Scientist: What is the target here, and what kind of binder is aimed at it?

Colleague: The target is RPC9, a subunit of RNA polymerase III, from the green plant lineage Streptophyta; the sequence may be just one domain of it. RNA polymerase III makes transfer RNAs and other small RNAs. The binder is a minibinder of 67 residues. Every structure and outcome we discuss comes from a structure prediction model, and no experiment has checked any of it.

Scientist: These are the two sequences I have.
Target: MKVLDASAGLLTNFEVLEVLKERGTRTEADESGVPGPATPSEQKVHDYLVHSPAGTQTRKSIQTFTEAIKELELLKAEKLQMVNLRPSIPVEVHLVVEDCDERLTTDAVEALIATVDETLPPAPEAAGPTEDEAT
Starting binder: YSFEEVKKEIEEVMKDLDKVLKGEKDEEYREFRKAAERFIKQGNIPMLRRLLPYLRKYLRKKIREMS

Predicted starting complex, target first:
């Protein structure tokens, strides 16, 4: 789901998640039962996105990735989808790059995957709480 | 396509691929399966819809190679 923003055309899921947090979504459950300032729909999107690659990304990691691939002749939408998807295998690169066989060599696809691995942190592997450290 | 419709079609093509490959290791098919499992867990209908024609093309290719 894409959040409508005044600057929108192309927002990464990370940027959508930041907008949702500014609108009052919360990562932890609301214990008081009092509705938060965000709508239930906004909170559901937030909960989905925190478990996607966007949940572990930062502005710096996205900038580093974008700079590393700027020499490739990719469309802005294709670069955005790579950030959102975090392709880890060649099949996934082919799904987001139009006519990938004609535009990227096998070596370029492998180099792209390596760049993704080096610059974009992996998504959380499992949903839900991982530790019970706080009392 | 609804999520259930595209999921079912993906699974049917993968069943056919399992039969054609007869349990042989095929790295590209493993990549297709990993992508399908990921997108099914996510409920990512747009990516499943993009994956389906690639998976069908791959099945046709393997059928011709295994003839």
């Amino acid at each position: 789901m894409k959040v409508l923003d005044a600057s929108a055309g192309l927002l990464t899921n990370f940027e959508v998640l930041e907008v949702l947090k500014e609108r009052g979504t919360r990562t932890e459950a609301d214990e008081s039962g009092v509705p938060g300032p965000a709508t239930p729909s906004e909170q559901k999107v937030h909960d989905y996105l925190v478990h996607s690659p966007a949940g572990t990304q930062t502005r710096k990691s996205i900038q580093t990735f974008t700079e590393a691939i700027k020499e490739l002749e990719l469309l802005k939408a294709e670069k955005l989808q790579m950030v959102n998807l975090r392709p880890s295998i060649p099949v996934e690169v082919h799904l987001v790059v139009e006519d990938c066989d004609e535009r990227l060599t096998t070596d370029a696809v492998e180099a792209l995957i390596a760049t993704v691995d080096e610059t974009l942190p992996p998504a959380p592997e499992a949903a839900g709480p991982t530790e019970d450290e706080a009392t | 396509y609804s999520f259930e419709e595209v999921k079912k079609e993906i699974e049917e093509v993968m069943k056919d691929l399992d039969k054609v490959l007869k349990g042989e290791k095929d790295e590209e098919y493993r990549e297709f399966r990993k992508a399908a499992e990921r997108f099914i867990k996510q409920g990512n209908i747009p990516m499943l819809r993009r994956l389906l024609p690639y998976l069908r093309k791959y099945l046709r290719k393997k059928i011709r190679e295994m003839s």
Where on the target does the binder sit?

Colleague: Mostly on one stretch, Leu85 to Leu95, where a loop (Arg86 to Ile89) leads into a helix. Tyr48, Pro53 and Gln81 lie nearby. The surface is largely greasy, with Leu85, Val91 and Leu95 exposed, but Glu92 puts a negative charge in the middle.

The binder uses its helices 2 and 3. On helix 2, Glu31 and Phe32 lie against the target's Val91, Phe39 covers Leu85 and Leu95, and Arg38 forms a salt bridge with Glu92 and an H-bond to the backbone of Leu85. On helix 3, Leu51 and Tyr54 rest on Leu95, while Arg50 H-bonds to Gln81 and to the backbone of Leu95.

Scientist: Start with Gln42Met, on helix 2 near the target's Tyr48. What does this substitution do to the strength of the complex?

Colleague: Nothing notable, by prediction, so the starting design remains the best design so far. Gln42 only grazes Tyr48, and Met42 does the same. Elsewhere, Glu31 loses Val91 and Arg50 loses its H-bond to Gln81. A greasy side chain probably gains little where contact is this light.

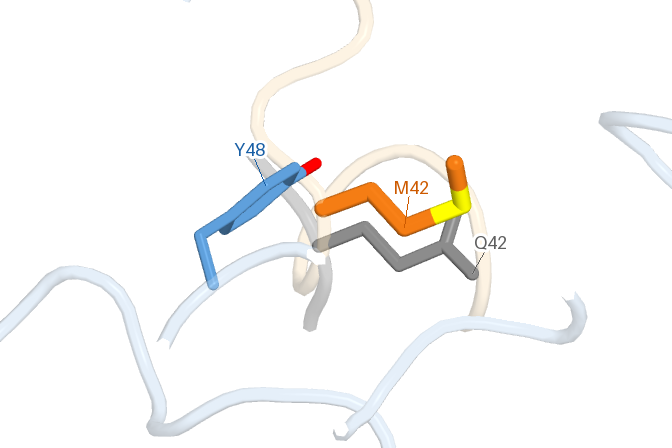
Gln42Met beside the target's Tyr48, with the old side chain in gray, the new one in orange and the target in blue. Dashes in these pictures mark polar contacts in a single prediction; a bond that most other predictions lack is treated as absent in the text.

Scientist: Same position, different chemistry: Gln42Glu. Is it an upgrade?

Colleague: Yes, a predicted upgrade, and Glu42 is carried forward. The contacts don't explain it. Glu42 touches Tyr48 as lightly as Gln42 did, and Arg50 again loses its H-bond to Gln81. The new negative charge may matter in some way the contacts don't show.

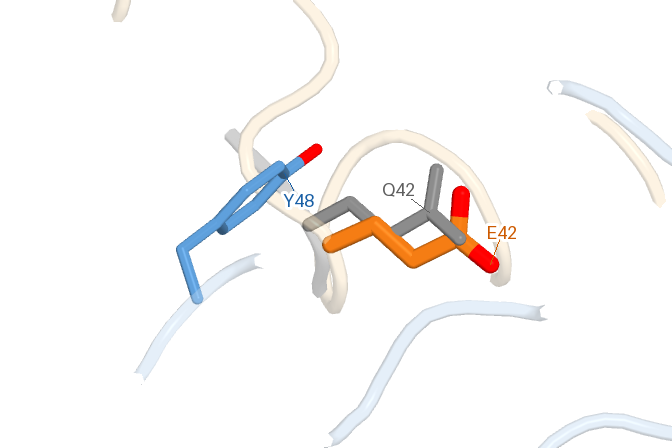
Gln42Glu beside the target's Tyr48.

Scientist: Next is Lys57Arg, on helix 3. Would ordering it give me a better binder than I have now?

Colleague: No, an equivalent binder is expected, and the best design so far doesn't change. Lys57 has no steady contact with the target, and neither does Arg57. The swap also keeps the positive charge, so there is little reason for binding to move.

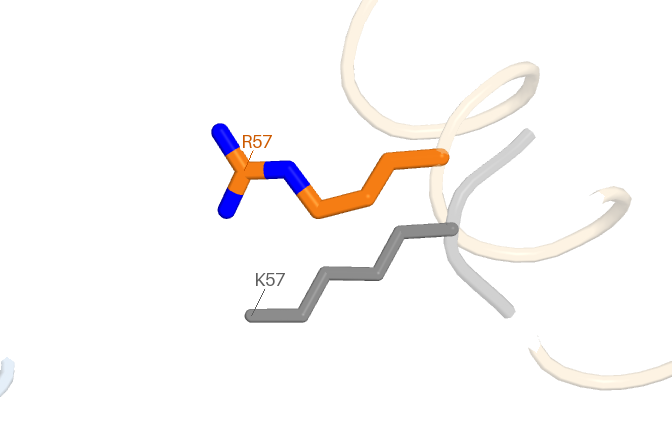
Lys57Arg, with no target residue close enough to be drawn.

Scientist: Now three substitutions on helix 2: Ala35Leu/Arg38Asp/Lys41Asp. Up, down, or flat?

Colleague: Down, and by a large margin in the predictions, so none is kept. Before the change, Arg38 bridges to the target's Glu92 and H-bonds to the backbone of Leu85 and Arg86. Ala35 skims Ile89, Val91 and Glu92, and Lys41 just reaches Gly128. With the variant, the model finds no placement it trusts. Asp38 would set a negative charge against Glu92, a likely contributor, though the three changes can't be separated.

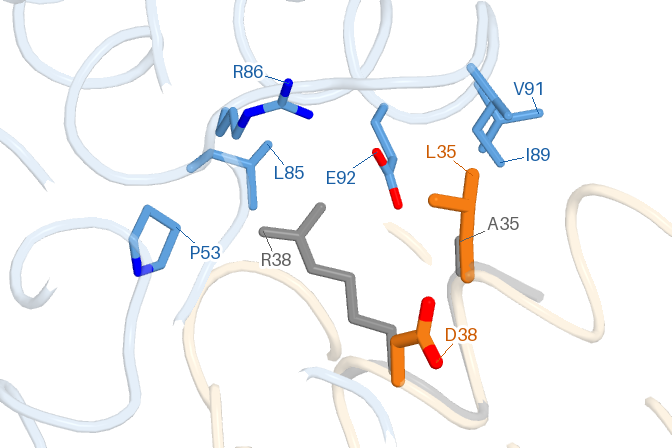
Arg38Asp and Ala35Leu, with the variant laid onto the earlier design's pose, near the target's Leu85, Arg86, Val91 and Glu92.

Scientist: Another triple: Lys25Pro in the loop before helix 2, with Glu31Gln and Lys34Arg on that helix. What does it do to the strength of the complex?

Colleague: It strengthens it, according to the model, and all three substitutions are carried forward. Glu31 touches the target's Pro90 and Val91; Gln31 keeps both, adds Ile89 and H-bonds to the backbone of Val91. Arg34 stays against Ile89, as Lys34 did, and residue 25 touches nothing before or after. The new contacts at Gln31 are a plausible source of the gain, but no variant isolates them.

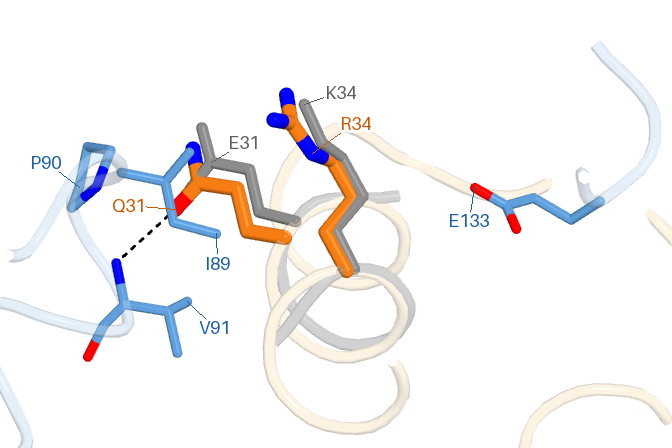
Glu31Gln and Lys34Arg near the target's Ile89, Pro90 and Val91.

Scientist: Then Phe32Ile on helix 2, paired with Met66His near the end of helix 3. Is the pair an upgrade?

Colleague: Yes, a predicted upgrade, and both are carried forward. Phe32 lies against the target's Val91, and so does Ile32. Residue 66 has no steady contact in either form. Perhaps a smaller greasy side chain suits Val91 better than a large ring, but the contacts don't show why the pair improves, or which member is responsible.

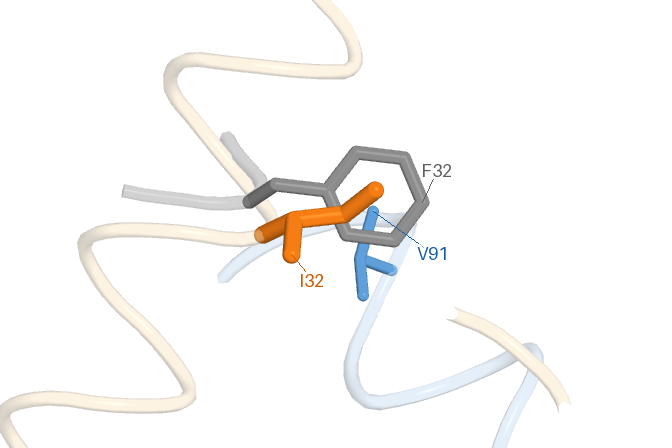
Phe32Ile against the target's Val91.

Scientist: Glu12Gln on helix 1, Tyr29Leu on helix 2 and Arg60Pro on helix 3, all together. Would ordering this variant give me a better binder?

Colleague: No, a far worse binder is predicted, and the best design so far stands. None of the three positions has a steady target contact before or after, so the interface doesn't explain the drop. Proline tends to disrupt helices, so Arg60Pro may damage the binder's own fold, but the other two changes can't be ruled out.

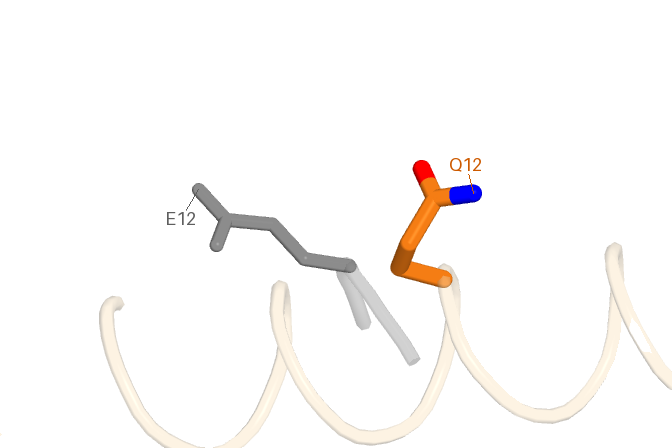
Glu12Gln, with no target residue close enough to be drawn.

Scientist: A single substitution on helix 3: Tyr54His. Up, down, or flat?

Colleague: Down, in the model's ranking, so Tyr54 stays. In the best design so far, Tyr54 spreads over the target's Val91, His94 and Leu95. His54 keeps only Leu95. Histidine is smaller and more polar, which probably leaves this greasy patch less well covered. Nothing else changes in this variant, so the loss belongs to this position.

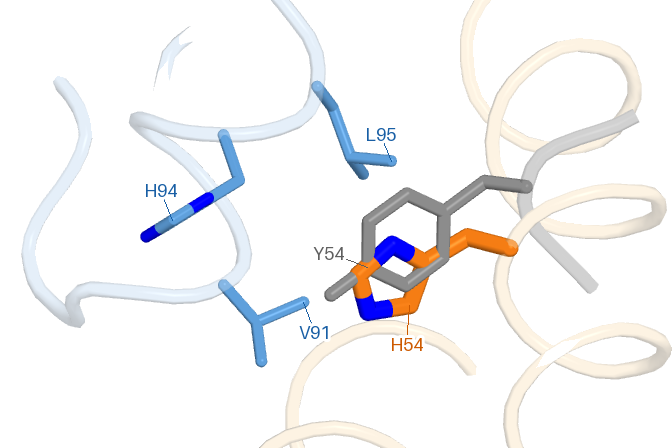
Tyr54His near the target's Val91, His94 and Leu95.

Scientist: Back to helix 2 with Glu28Gly/Arg38Lys/Glu42Met. What does that do to the strength of the complex?

Colleague: It weakens it greatly, by prediction, and nothing is kept. Lys38 retains all of Arg38's listed contacts: the salt bridge with the target's Glu92 and the H-bonds to the backbone of Leu85 and Arg86. Met42 even settles against Leu85, where Glu42 only brushed Tyr48. Gly28 gives up a faint touch on Val91. These contacts don't account for so large a drop. Glycine does loosen helices, which may play a part.

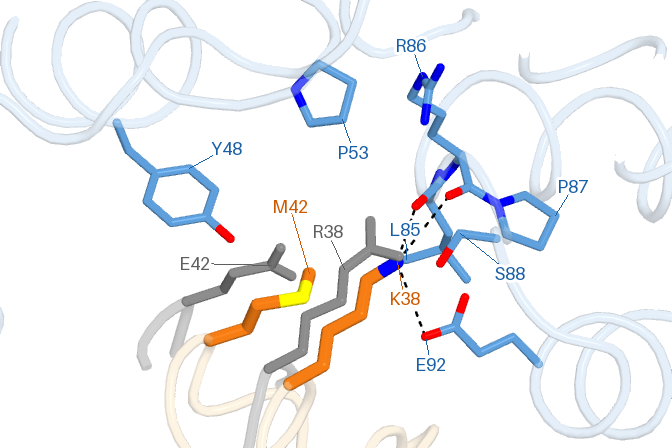
Arg38Lys and Glu42Met near the target's Tyr48, Leu85, Arg86 and Glu92.

Scientist: Lys7Ala, on helix 1. Is it an upgrade?

Colleague: No, more of a sidegrade in the predictions, so Lys7 stays. Neither lysine nor alanine has a steady contact with the target here. Removing a charge this far from the interface would be expected to matter little.

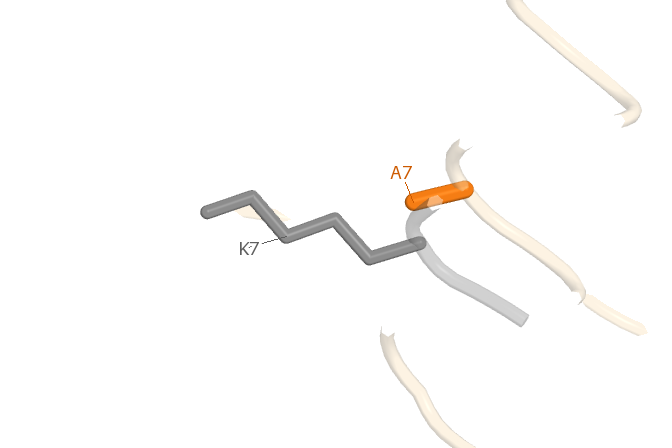
Lys7Ala, with no target residue close enough to be drawn.

Scientist: Glu28Asn and Ile32Tyr on helix 2, with Leu51Ile on helix 3. Would that variant be a better binder than the one I have?

Colleague: No, a worse binder is predicted, and the best design so far is unchanged. Tyr32 still meets the target's Val91 and Ile51 still meets Leu95, but Asn28 loses its light touch on Val91. The whole pose shifts: Arg50 now lies against Leu95, while Phe39 lets go of Glu92. The bulkier Tyr32 may be pushing the helix out of place, though the three changes arrive together.

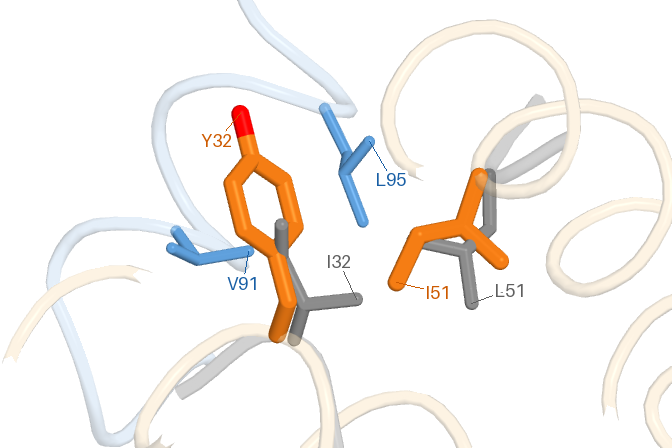
Leu51Ile and Ile32Tyr near the target's Val91 and Leu95.

Scientist: Ala35Ser on helix 2 with Arg50Tyr on helix 3: up, down, or flat?

Colleague: Down, and far down by prediction, so both are dropped. Arg50 H-bonds to the backbone of the target's Leu95, and Ala35 sits lightly by Ile89, Val91 and Glu92. With both replaced, the model can't place the binder reliably. Tyrosine lacks arginine's charge and its long, flexible reach, so losing that H-bond is a reasonable suspect, but Ala35Ser is not cleared.

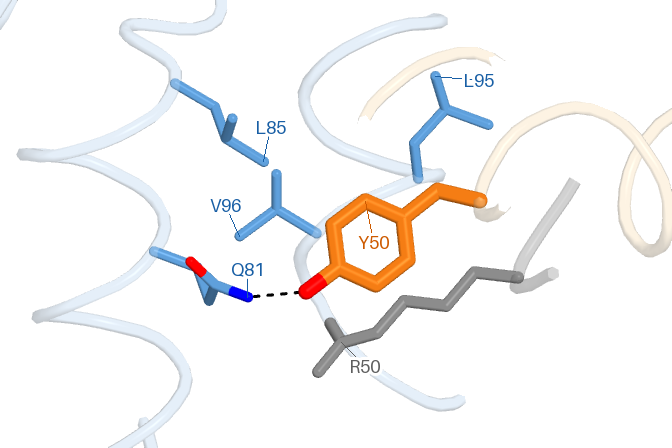
Arg50Tyr near the target's Gln81, Leu85, Leu95 and Val96.

Scientist: What about Gln31Tyr on helix 2, together with Leu51Phe and Tyr54His on helix 3? What happens to the strength of the complex?

Colleague: The model has it much weaker, and the best design so far holds. Gln31 touches the target's Ile89, Pro90 and Val91 and H-bonds to the backbone of Val91; Leu51 covers Leu95; Tyr54 spans Val91, His94 and Leu95. The variant has no dependable pose. Tyr54His alone is already predicted to hurt, but less than this, so the larger side chains at 31 and 51 probably add to the harm.

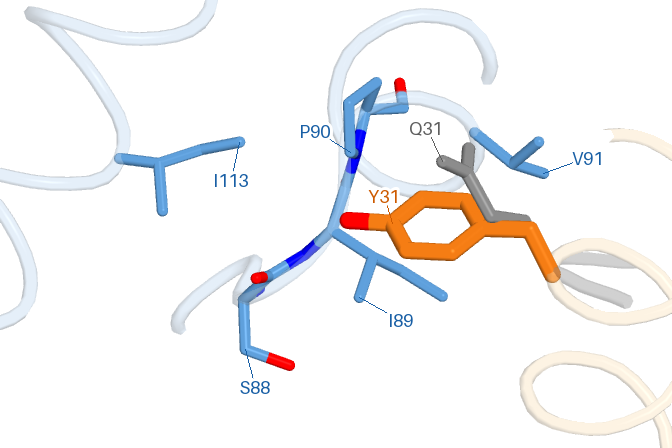
Gln31Tyr, with the variant laid onto the earlier design's pose, near the target's Ile89, Pro90 and Val91.

Scientist: Pro53Met, on helix 3. Is this one an upgrade?

Colleague: No, a sidegrade by prediction, and Pro53 stays in the binder. Neither side chain has a steady contact with the target. That fits the flat result, even though two interface residues, Leu51 and Tyr54, are close by in the sequence.

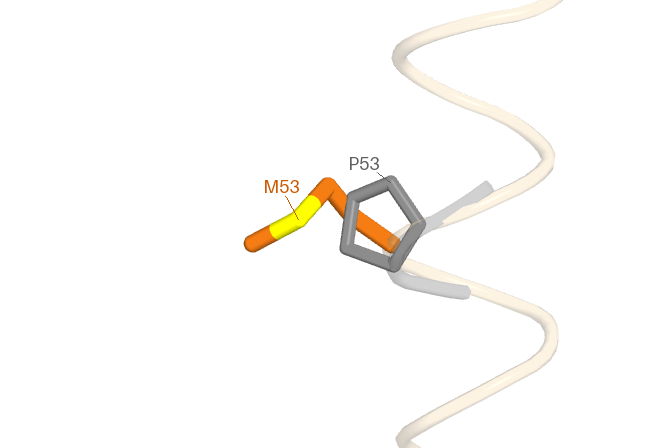
Pro53Met, with no target residue close enough to be drawn.

Scientist: Arg38Leu, on its own this time. Would ordering it give me a better binder?

Colleague: No, a far worse binder is expected, so Arg38 stays. Arg38 holds the salt bridge with the target's Glu92 and the H-bonds to the backbone of Leu85 and Arg86. Leucine can make neither kind of contact with its side chain, and the model no longer finds a pose it trusts. As the only change, it ties the loss directly to this position.

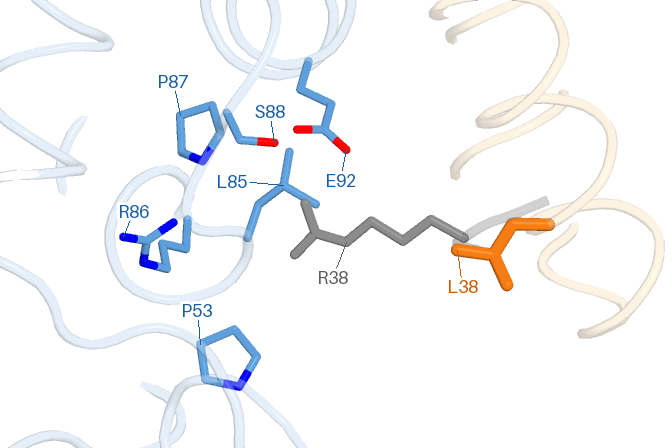
Arg38Leu near the target's Leu85, Arg86 and Glu92.

Scientist: And Arg38Met with its helix 2 neighbor, Phe39Asn? Up, down, or flat?

Colleague: Down, again by a wide predicted margin, and neither is kept. Met38 merely skims the target's Ser88 and Glu92, without the salt bridge or the H-bonds. Phe39 covered Leu85, Glu92 and Leu95; Asn39 has just an H-bond to Glu92. The pose shifts, with Met47 reaching Glu92, Arg50 meeting Leu95 and Gln31 leaving Ile89. Those gains don't seem to make up for the lost charge pairing and greasy cover.

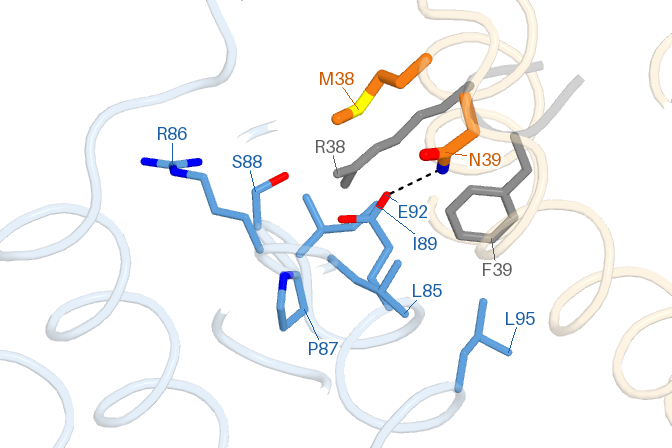
Arg38Met and Phe39Asn near the target's Leu85, Glu92 and Leu95.

Scientist: Glu28Tyr/Gln31Arg/Ile32Thr, all on helix 2. What does this variant do to the strength of the complex?

Colleague: It weakens it severely, in the model's view, and the best design so far stands. Gln31 loses its place against the target's Ile89, Pro90 and Val91, along with its H-bond to the backbone of Val91. Ile32 loses Val91, which Glu28 only brushed. No reliable pose remains. Thr32 is smaller and more polar than isoleucine, a poorer match for Val91, but the blame can't be divided among the three.

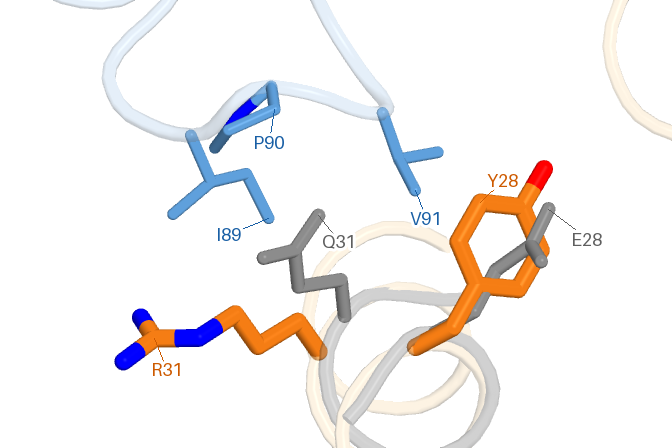
Gln31Arg and Glu28Tyr, with the variant laid onto the earlier design's pose, near the target's Ile89, Pro90 and Val91.

Scientist: So which design comes out on top?

Colleague: The one carrying Lys25Pro, Glu31Gln, Phe32Ile, Lys34Arg, Gln42Glu and Met66His. It is predicted to be far better than the start, with a confident interface.
Final binder: YSFEEVKKEIEEVMKDLDKVLKGEPDEEYRQIRRAAERFIKEGNIPMLRRLLPYLRKYLRKKIREHS

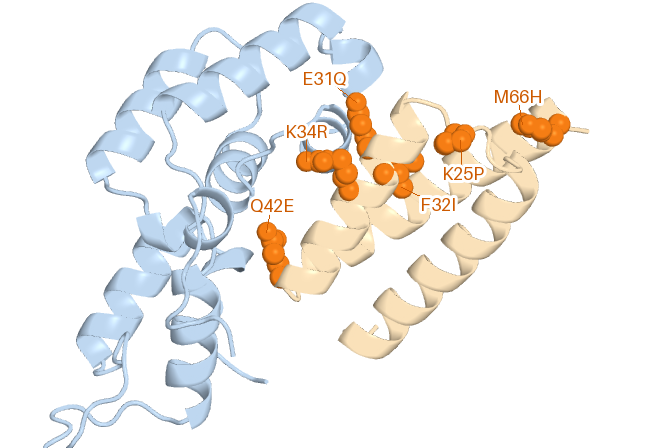
The whole final complex, with the target in pale blue, the binder in pale orange and the side chains that differ from the start as orange spheres.

Scientist: What does this target want from a binder, then?

Colleague: The predictions favor a positive charge facing the target's Glu92, set among greasy side chains. Arg38 is the clearest case: leucine alone is predicted to ruin the complex, and every variant that changes Arg38 falls far. Lysine keeps the contacts, but its one test came with other changes, so it remains an open question.

Around that charge, the model favors greasy cover. Tyr54 should stay a broad aromatic over Val91, His94 and Leu95, since histidine alone is predicted to be worse. Phe39 and Leu51 cover Leu95 too, but their replacements were only tried in combinations. At 32, isoleucine sits in the best design, while tyrosine and threonine appear only in variants that lose.

Two polar residues also seem to earn their place. Gln31 and Arg50 H-bond to the target's backbone, at Val91 and Leu95, and replacing either goes with a large predicted loss, always alongside other changes. At 42, glutamate beats glutamine for reasons the contacts don't reveal.

Scientist: And what should I avoid?

Colleague: The predictions argue against removing the charge at 38 or trimming the aromatic at 54. Be wary of bulk at 31 and 32, and of proline or glycine within the helices, though the evidence there is mixed with other changes. Lys7, Pro53 and Lys57, away from the target, tolerate the single swaps tried. Distance alone is no guarantee, because one variant with no steady contacts at any changed position still falls far.